The target was a STAS/SEC14 domain-containing protein from Betaproteobacteria.

Target sequence: MSYTMLWEPKGVYKHFAGFLSFQEYARSQEEVLGDSRVDDIRYVINDLLDIEGYAVAPEQAEYAAAFNRASALSNPRIRIAYVTNDKRLALLVKVVGALSAYELRVFPSLAEARSWACEGSSA

Starting design, a 77-residue minibinder with three helices: NFTEKDAEEIVEILEVLEAFFVSFEDSEAMIRKLERVAEELKAELDEAESEGDEEYARVLRIVIRELERILRRLRAQ

Predicted complex (target, then binder):
């Protein structure tokens, strides 16, 4: 298992390590959406600082888009943050995020990601 | 290690996602998101050029051009 998941009062923190496969990422999203606490959260943080590699194909992006659209209809207020210093991955996430139904951003540090993800949700 | 081939893969992903989302999302909201990302990438391009990172700058130009193409199409609707 290449990720761990921590449920927080208003969000979910995921830590990924090793090779990040699209299937493992998709399973992590399904785990969140299948949990009864999903209606109570306002953010998801994907911590990618410790991954050793990744791969994304266009057909996987199409599947992710369909999944994100379905989930956003039920909880559109969730902010999704990614934490990485990899320029290629950051660019990929930014362009995917531009076409995503969610507010989705990339940060170089966990502190910055938490600052944005928690912004305004504590009110 | 960030190359033109990587940019072509990102453009292909953008094209697949554009076709999907144009059918399902409010065009105005998508335009705002695309404008925000395009501005971020343009700032990053300026930084890459000032640092002499020509490979990354070339990648950014390719991706920004595709985002601008998508924006032009959405605004014409």
């Amino acid at each position: 298992m290449s990720y761990t998941m921590l449920w927080e009062p208003k969000g979910v923190y995921k830590h990924f390590a090793g090779f990040l496969s699209f299937q493992e990422y998709a399973r992590s999203q399904e785990e969140v959406l299948g949990d009864s606490r999903v209606d109570d959260i306002r953010y998801v943080i994907n911590d990618l600082l410790d991954i050793e590699g990744y791969a994304v194909a266009p057909e996987q992006a199409e599947y992710a888009a369909a999944f994100n659209r379905a989930s956003a209809l039920s909880n559109p207020r969730i902010r999704i943050a990614y934490v990485t210093n990899d320029k290629r991955l950051a660019l990929l996430v930014k362009v995917v995020g531009a076409l995503s139904a969610y507010e989705l951003r990339v940060f170089p540090s966990l502190a910055e990601a938490r600052s944005w993800a928690c912004e305004g949700s504590s009110a | 290690n960030f190359t033109e081939k990587d940019a072509e893969e990102i453009v292909e992903i953008l094209e697949v996602l554009e076709a999907f989302f144009v059918s399902f999302e409010d065009s105005e909201a998508m335009i705002r998101k695309l404008e925000r990302v395009a501005e971020e990438l343009k700032a990053e391009l300026d930084e890459a050029e000032s640092e002499g990172d020509e490979e990354y700058a070339r990648v950014l130009r390719i991706v920004i051009r595709e985002l601008e193409r998508i924006l032009r199409r959405l605004r014409a609707q």

The site lay mainly along two helical stretches of the target, P58 to R69 and K87 to L99. It offered nonpolar surface, including A61, A65, L91, V95, V96, A98 and L99, along with the positive charges of R69, K87, R88 and K94. Every structure and every effect on binding described here was computed, not measured.

Each candidate carried one or more swaps in the binder and was compared with the working design, the best sequence up to that point.

## Candidate 1: F2W

F2W was predicted to be tolerated, with no clear gain. In this loop position, tryptophan lay against the target's K87, R88 and L91 just as phenylalanine had, so the larger ring found no new partner. The binder's E9 lost its salt bridge to target R88, and the starting design stayed.

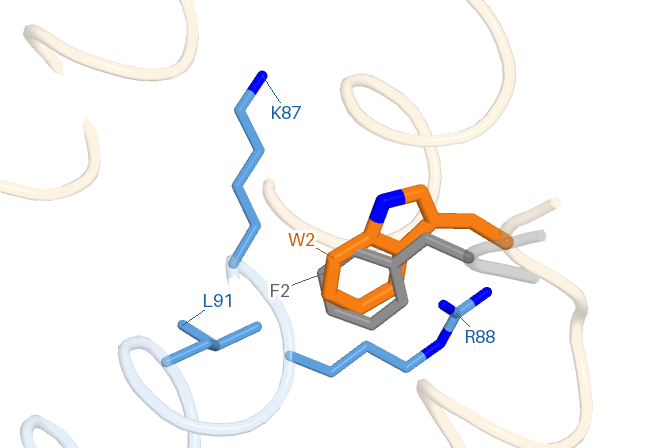
F2W beside target K87, R88 and L91, with the old side chain in gray, the new one in orange and target residues in blue. Throughout, dashed lines are the polar contacts of just the one model drawn; the text counts only contacts that most of the models share.

## Candidate 2: F21E

With F21E, predicted affinity was higher. On helix 1, phenylalanine had rested against the target's A65 and L99. Glutamate kept the L99 contact and formed a salt bridge with target R69, which suggested that a negative charge suited this border between nonpolar and basic surface better than a ring. The swap entered the working design.

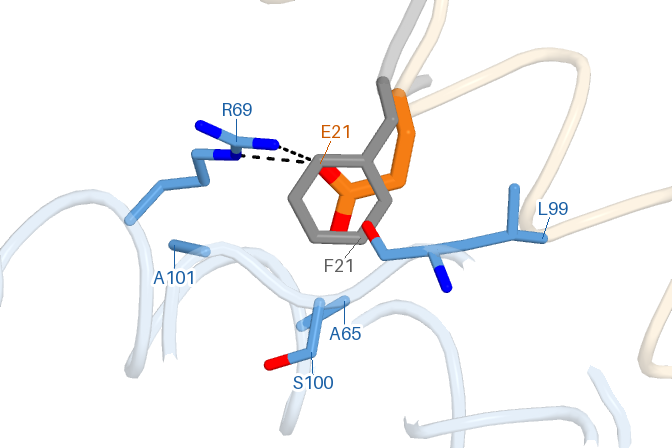
F21E with target A65, R69 and L99.

## Candidate 3: F2I

F2I was predicted to improve binding and was carried forward. Isoleucine stayed against the target's K87 and R88 but gave up the contact with L91. The smaller, branched side chain may have fitted the loop better than either aromatic one, though the contacts did not explain the gain.

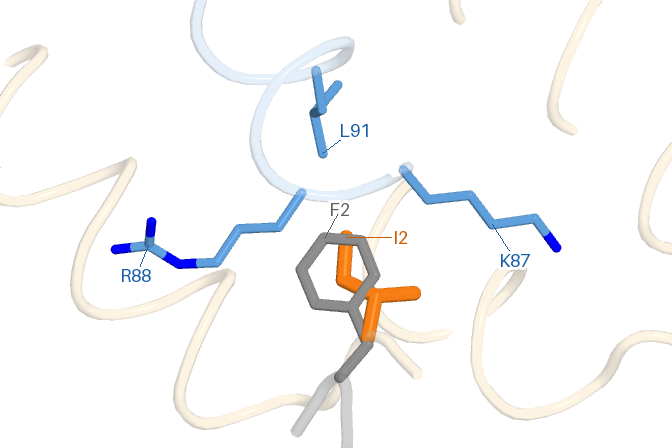
F2I near target K87, R88 and L91.

## Candidate 4: L34W

The L34W candidate was predicted to bind much more weakly and was dropped. Leucine on helix 2 had met the target's A98 and L99, whereas tryptophan met only L99. The binder's M30 also left L99, and its K33 lost a hydrogen bond to the backbone of target S100. The bulky ring probably displaced its neighbors.

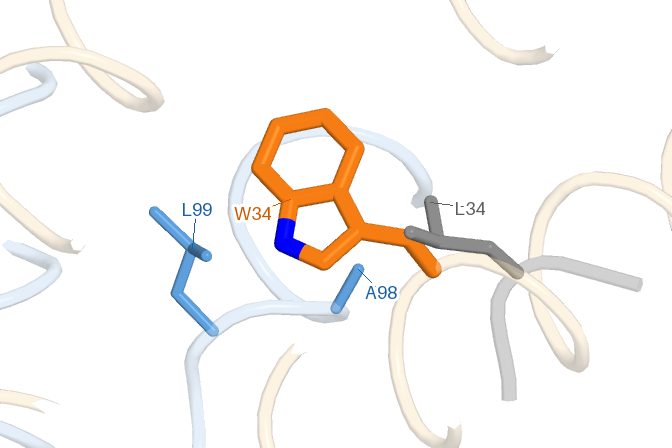
L34W opposite target A98 and L99.

## Candidate 5: E25Q, M30I, V59L

Together, E25Q, M30I and V59L were predicted to impair binding, and none was kept. In the working design, loop residue E25 had formed a salt bridge with target R69, which neutral glutamine could not do. Isoleucine only grazed target L99, where methionine had made firm contact. The binder's L59 reached target R88 and L91, apparently without offsetting those losses.

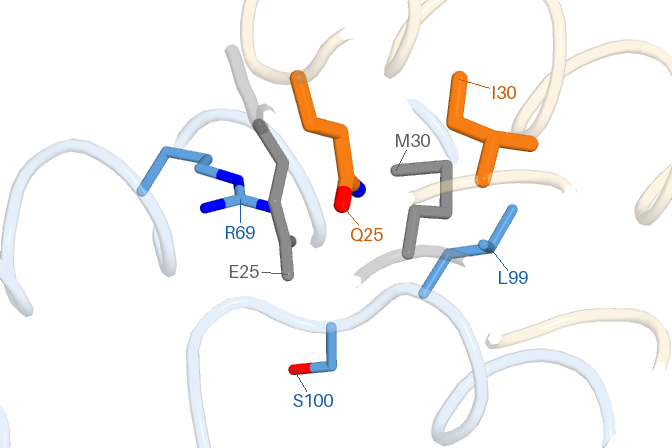
E25Q and M30I with target R69, L99 and S100.

## Candidate 6: L17A, E21D, L34I

Predicted affinity was lower with L17A, E21D and L34I, so they were set aside. Alanine gave up leucine's close fit against target A61 and V96. Aspartate kept the charge at binder position 21 but lost the salt bridge to target R69, perhaps for lack of reach, and the binder's E25 lost its bridge too. Isoleucine preserved the contacts with target A98 and L99.

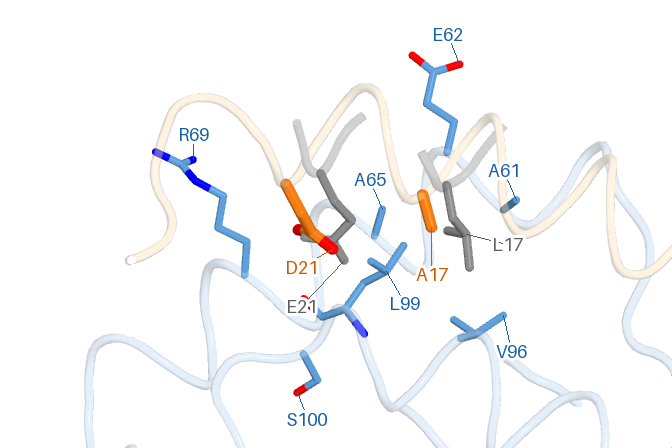
E21D and L17A among target A61, R69, V96 and L99.

## Candidate 7: L17K

L17K alone was predicted to be damaging. Lysine retained contact with target V96 but traded A61 for L99 and S100. Placing a charge in these largely nonpolar surroundings, with no salt bridge to repay the loss of water, was a likely cost. Leucine remained.

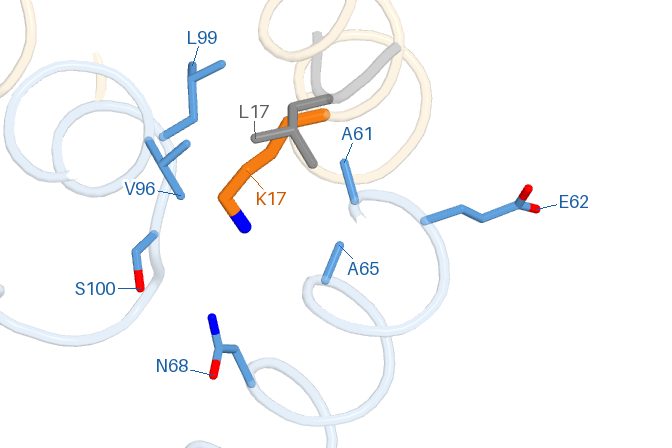
L17K with target A61, V96, L99 and S100.

## Candidate 8: I10M

I10M left predicted affinity about the same and was not adopted. Isoleucine on helix 1 had leaned on target L91, and the longer methionine also reached R88, L92 and V95. Meanwhile the binder's I13 lost target L92 and its V16 lost target P58, so contact may have been redistributed more than improved.

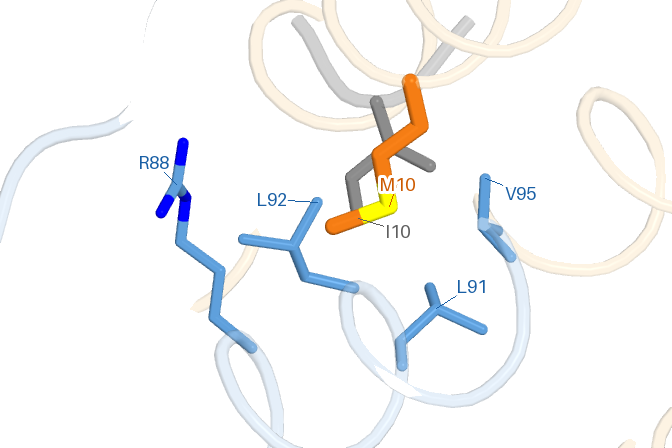
I10M beside target R88, L91, L92 and V95.

## Candidate 9: K5A

K5A was predicted to be tolerated, and the working design stayed as it was. Neither lysine nor alanine at this helix 1 position had a lasting contact with the target, consistent with a side chain outside the interface.

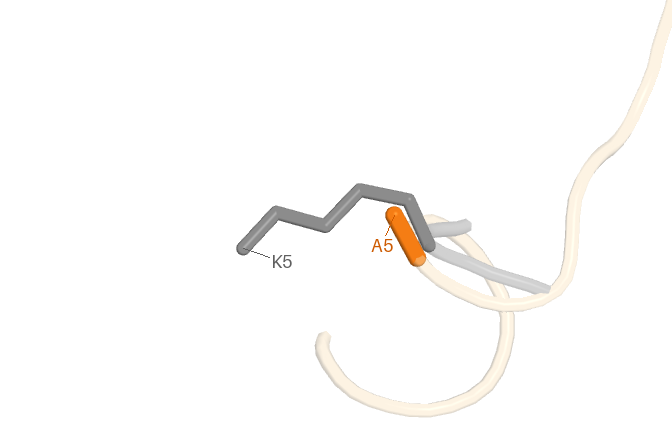
K5A, with no target residue close enough to be drawn.

## Candidate 10: D6N, E12L, F24H

The combination of D6N, E12L and F24H was predicted to bind more weakly and was discarded. Asparagine still touched target R88 but lacked aspartate's salt bridge. Leucine kept the contact with target P58, while histidine stayed against target R69 and added a backbone hydrogen bond to it. The lost charge pair was a plausible cause, but D6N was never tested alone.

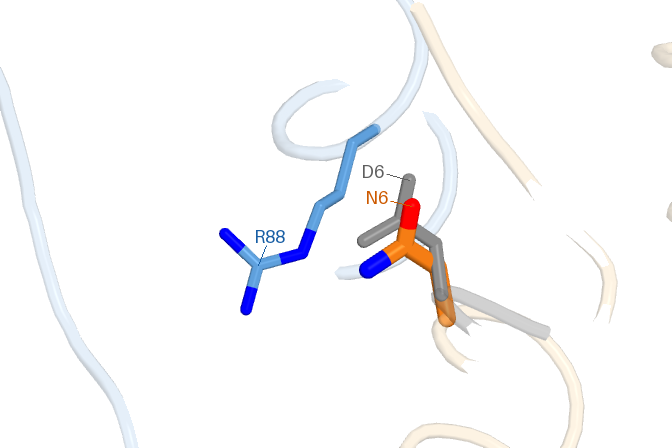
D6N next to target R88.

## Candidate 11: L17I, E18Q, E21A

L17I, E18Q and E21A sharply lowered predicted affinity and were not retained. Binder position 17 shifted from target A61 and V96 to V95 and L99, and position 18 lost its faint contact with L99. Alanine at position 21 no longer engaged the target, and the binder's E25 lost its salt bridge as well. Leaving target R69 without these acidic partners probably contributed.

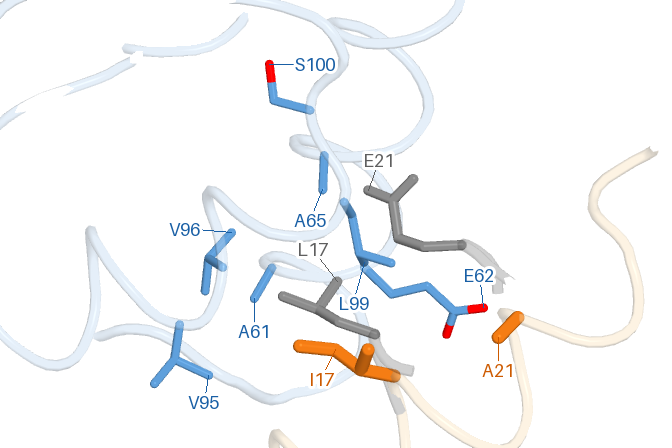
L17I and E21A with target A61, V95, V96 and L99.

## Candidate 12: L17S, K33F, L41Y

L17S, K33F and L41Y were predicted to be severely damaging as a set, and were rejected. The old residues had touched target A61 and V96, A98 and the S100 backbone, and L91, respectively. The altered binder could not be placed reliably on the target, so there were no new contacts to interpret.

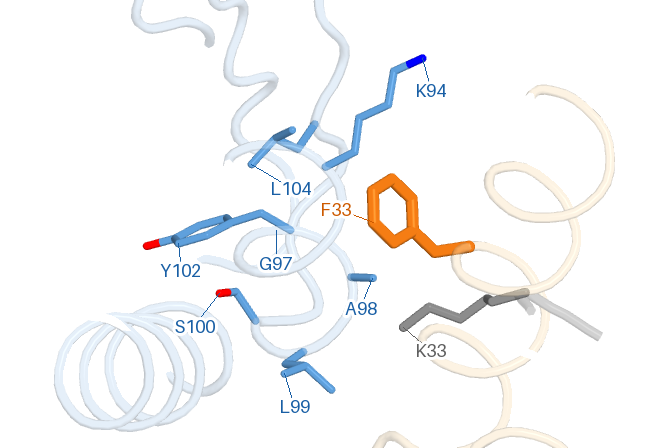
K33F with target A98, L99 and S100.

## Candidate 13: E12D

E12D made little difference to predicted binding and was not taken up. Glutamate on helix 1 had rested against target P58, which the shorter aspartate only brushed. That contact therefore seemed to contribute little.

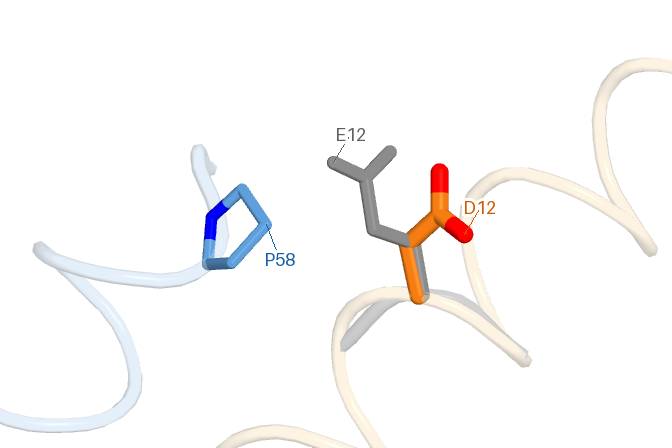
E12D near target P58.

## Candidate 14: V22T, E25M, K33R

V22T, E25M and K33R were jointly predicted to be advantageous, and all three joined the working design. Binder position 22 had no stable target contact before or after. Methionine exchanged a salt bridge with target R69 for nonpolar contact with L99, while the binder's E21 still paired with R69. Arginine kept lysine's hydrogen bond to the backbone of target S100 and added one to that of A98, despite lying near the positive R69. Either new interaction could have helped, but their effects were not separated.

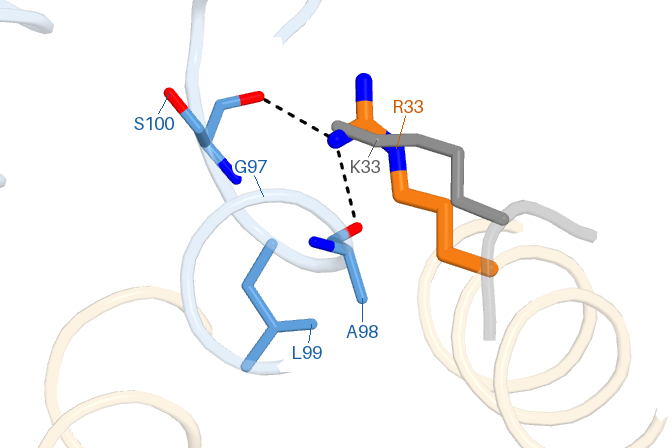
K33R beside target G97, A98, L99 and S100.

## Candidate 15: E18D

E18D was predicted to impair binding, so glutamate stayed. Both side chains only skimmed target L99. Changes elsewhere were mixed: the binder's I10 lost target L92, for example, while its R33 gained a salt bridge to target E103. The contacts gave no clear explanation, although aspartate's weaker tendency to form helices may have mattered.

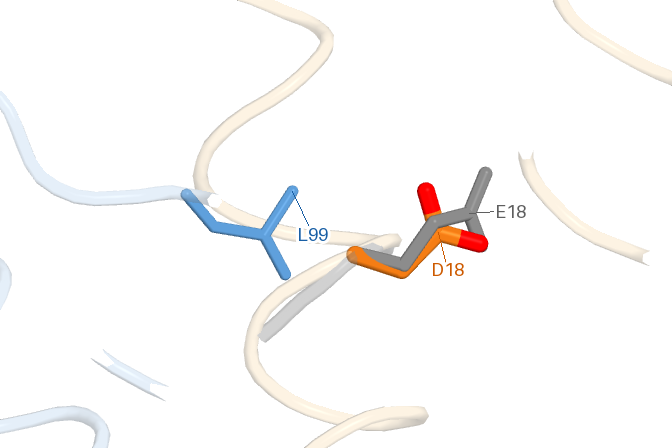
E18D with target L99.

## Candidate 16: E9F, E21L, R33M

With E9F, E21L and R33M, the binder was predicted to bind far more weakly, and the swaps were abandoned. Phenylalanine touched target P58 in place of a salt bridge to R88. Leucine kept target L99 but lost the bridge to R69, and methionine lay against target L99 and S100 without arginine's hydrogen bonds to the backbone. Nonpolar contact seemed a poor substitute for this set of polar interactions.

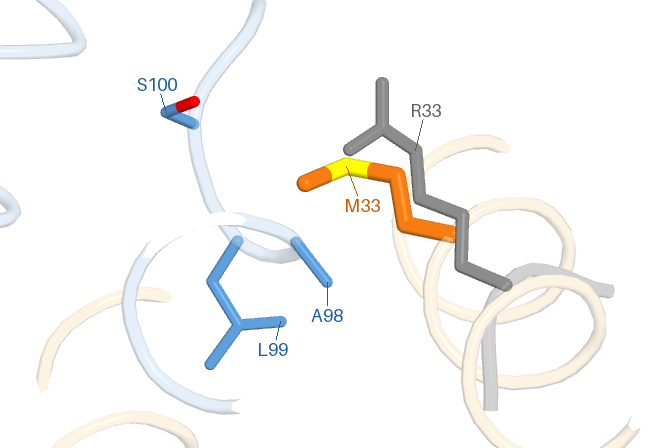
R33M near target A98, L99 and S100.

## Candidate 17: E18K

Predicted affinity was essentially unchanged by E18K, which was not kept. Lysine, like glutamate, made only glancing contact with target L99. The binder's I10 again lost target L92, so that loss alone was unlikely to explain E18D. Because lysine and glutamate both suit helices, the results fitted a role for helix stability more than for charge.

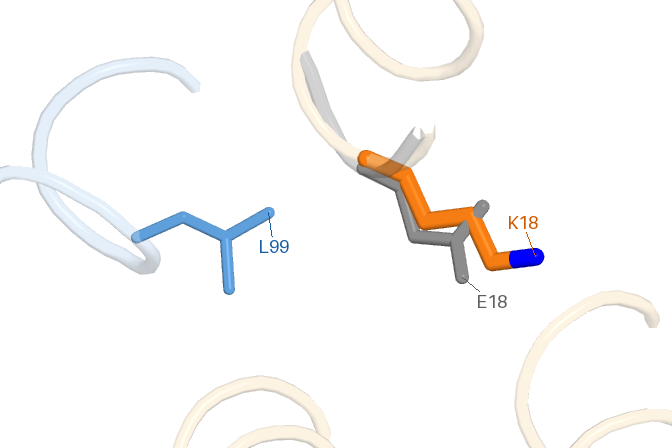
E18K with target L99.

## Candidate 18: L41F, V59Y, L60M

L41F, V59Y and L60M were predicted to impair binding greatly and were left behind. All three positions, on helices 2 and 3, faced target L91. Phenylalanine extended to target K94 and V95, tyrosine reached R88, and methionine stayed on L91. However, the binder's D6 lost its close packing with target R88, and its E9 lost the salt bridge there. The added bulk may have disturbed that arrangement.

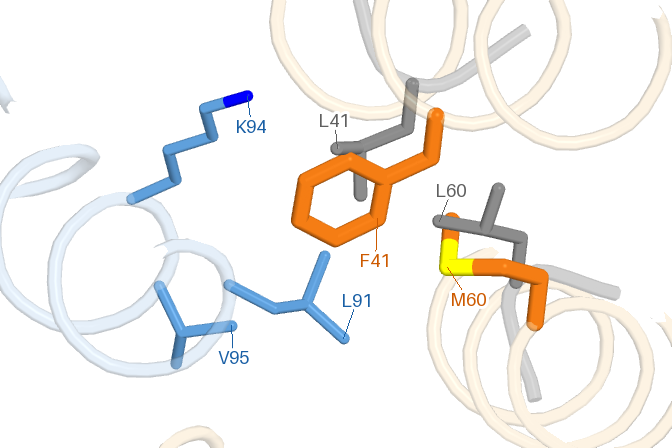
L41F and L60M opposite target L91, K94 and V95.

## Candidate 19: E21M, D53E, E55N

Predicted affinity was much lower with E21M, D53E and E55N, and the working design stood. Methionine lost the salt bridge to target R69 and scarcely reached L99. Binder position 53 kept its bridge to target K87, and position 55 made no steady contact in either form. E21M was thus the likeliest cause, though it was not isolated.

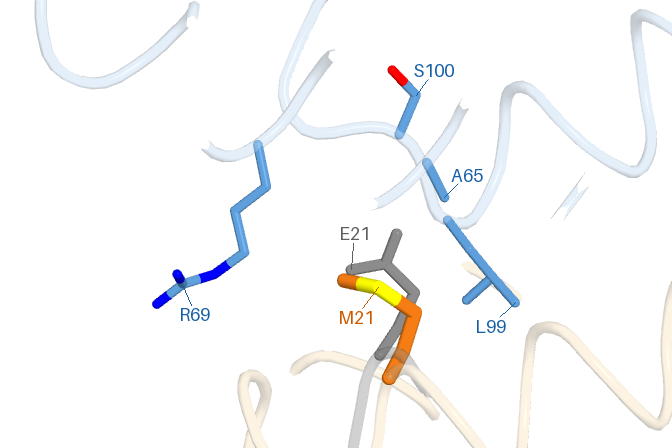
E21M with target A65, R69 and L99.

## The resulting design and what the predictions favored

The best design overall was candidate 14, carrying F2I, F21E, V22T, E25M and K33R. It was predicted to bind far more tightly than the starting design, and its interface was modelled with confidence.

Final sequence: NITEKDAEEIVEILEVLEAFETSFMDSEAMIRRLERVAEELKAELDEAESEGDEEYARVLRIVIRELERILRRLRAQ

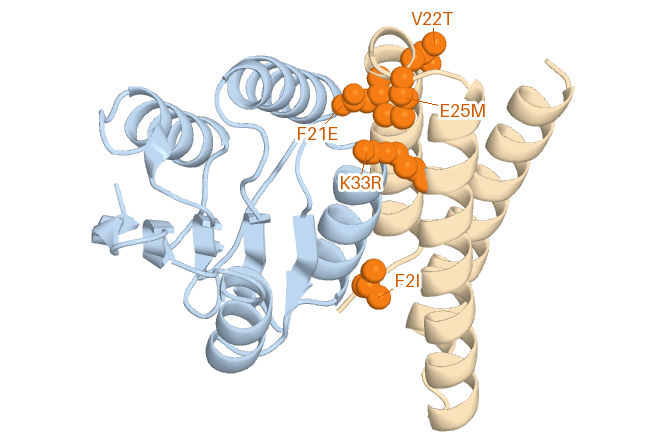
The whole final complex, with the target in pale blue, the binder in pale orange and the side chains that differ from the start as orange spheres.

The predictions favored a binder that covered the target's nonpolar surface with medium-sized hydrophobic side chains. Binder I10, I13, L14 and L17 did this from helix 1, supported by M30, L34, V37, L41 and L60, while F20 and F24 lay along the target's E62 to R69 stretch. Leucine was preferred at position 17, where every candidate with a replacement fared worse, though only lysine was tested alone. At position 2, isoleucine did better than an aromatic ring.

Around that core, the predictions favored acidic partners for the target's basic residues. The clearest case was binder E21 opposite target R69: it helped as a single swap, and every combination that replaced it did worse, even with aspartate. Binder D6 and E9 paired with target R88, binder E44 with target K94, and binder D53 with target K87. Near target A98 to S100, the favored combination placed methionine at binder position 25 and a hydrogen-bonding arginine at 33.

The changes to avoid, by these predictions, were lysine at binder position 17, aspartate at 18, tryptophan at 34, several enlarged side chains together around target L91, and combinations that removed the acids facing target R69 or R88. Single swaps at binder positions 5, 10 and 12 made little difference, and touching more of the target did not by itself raise predicted affinity.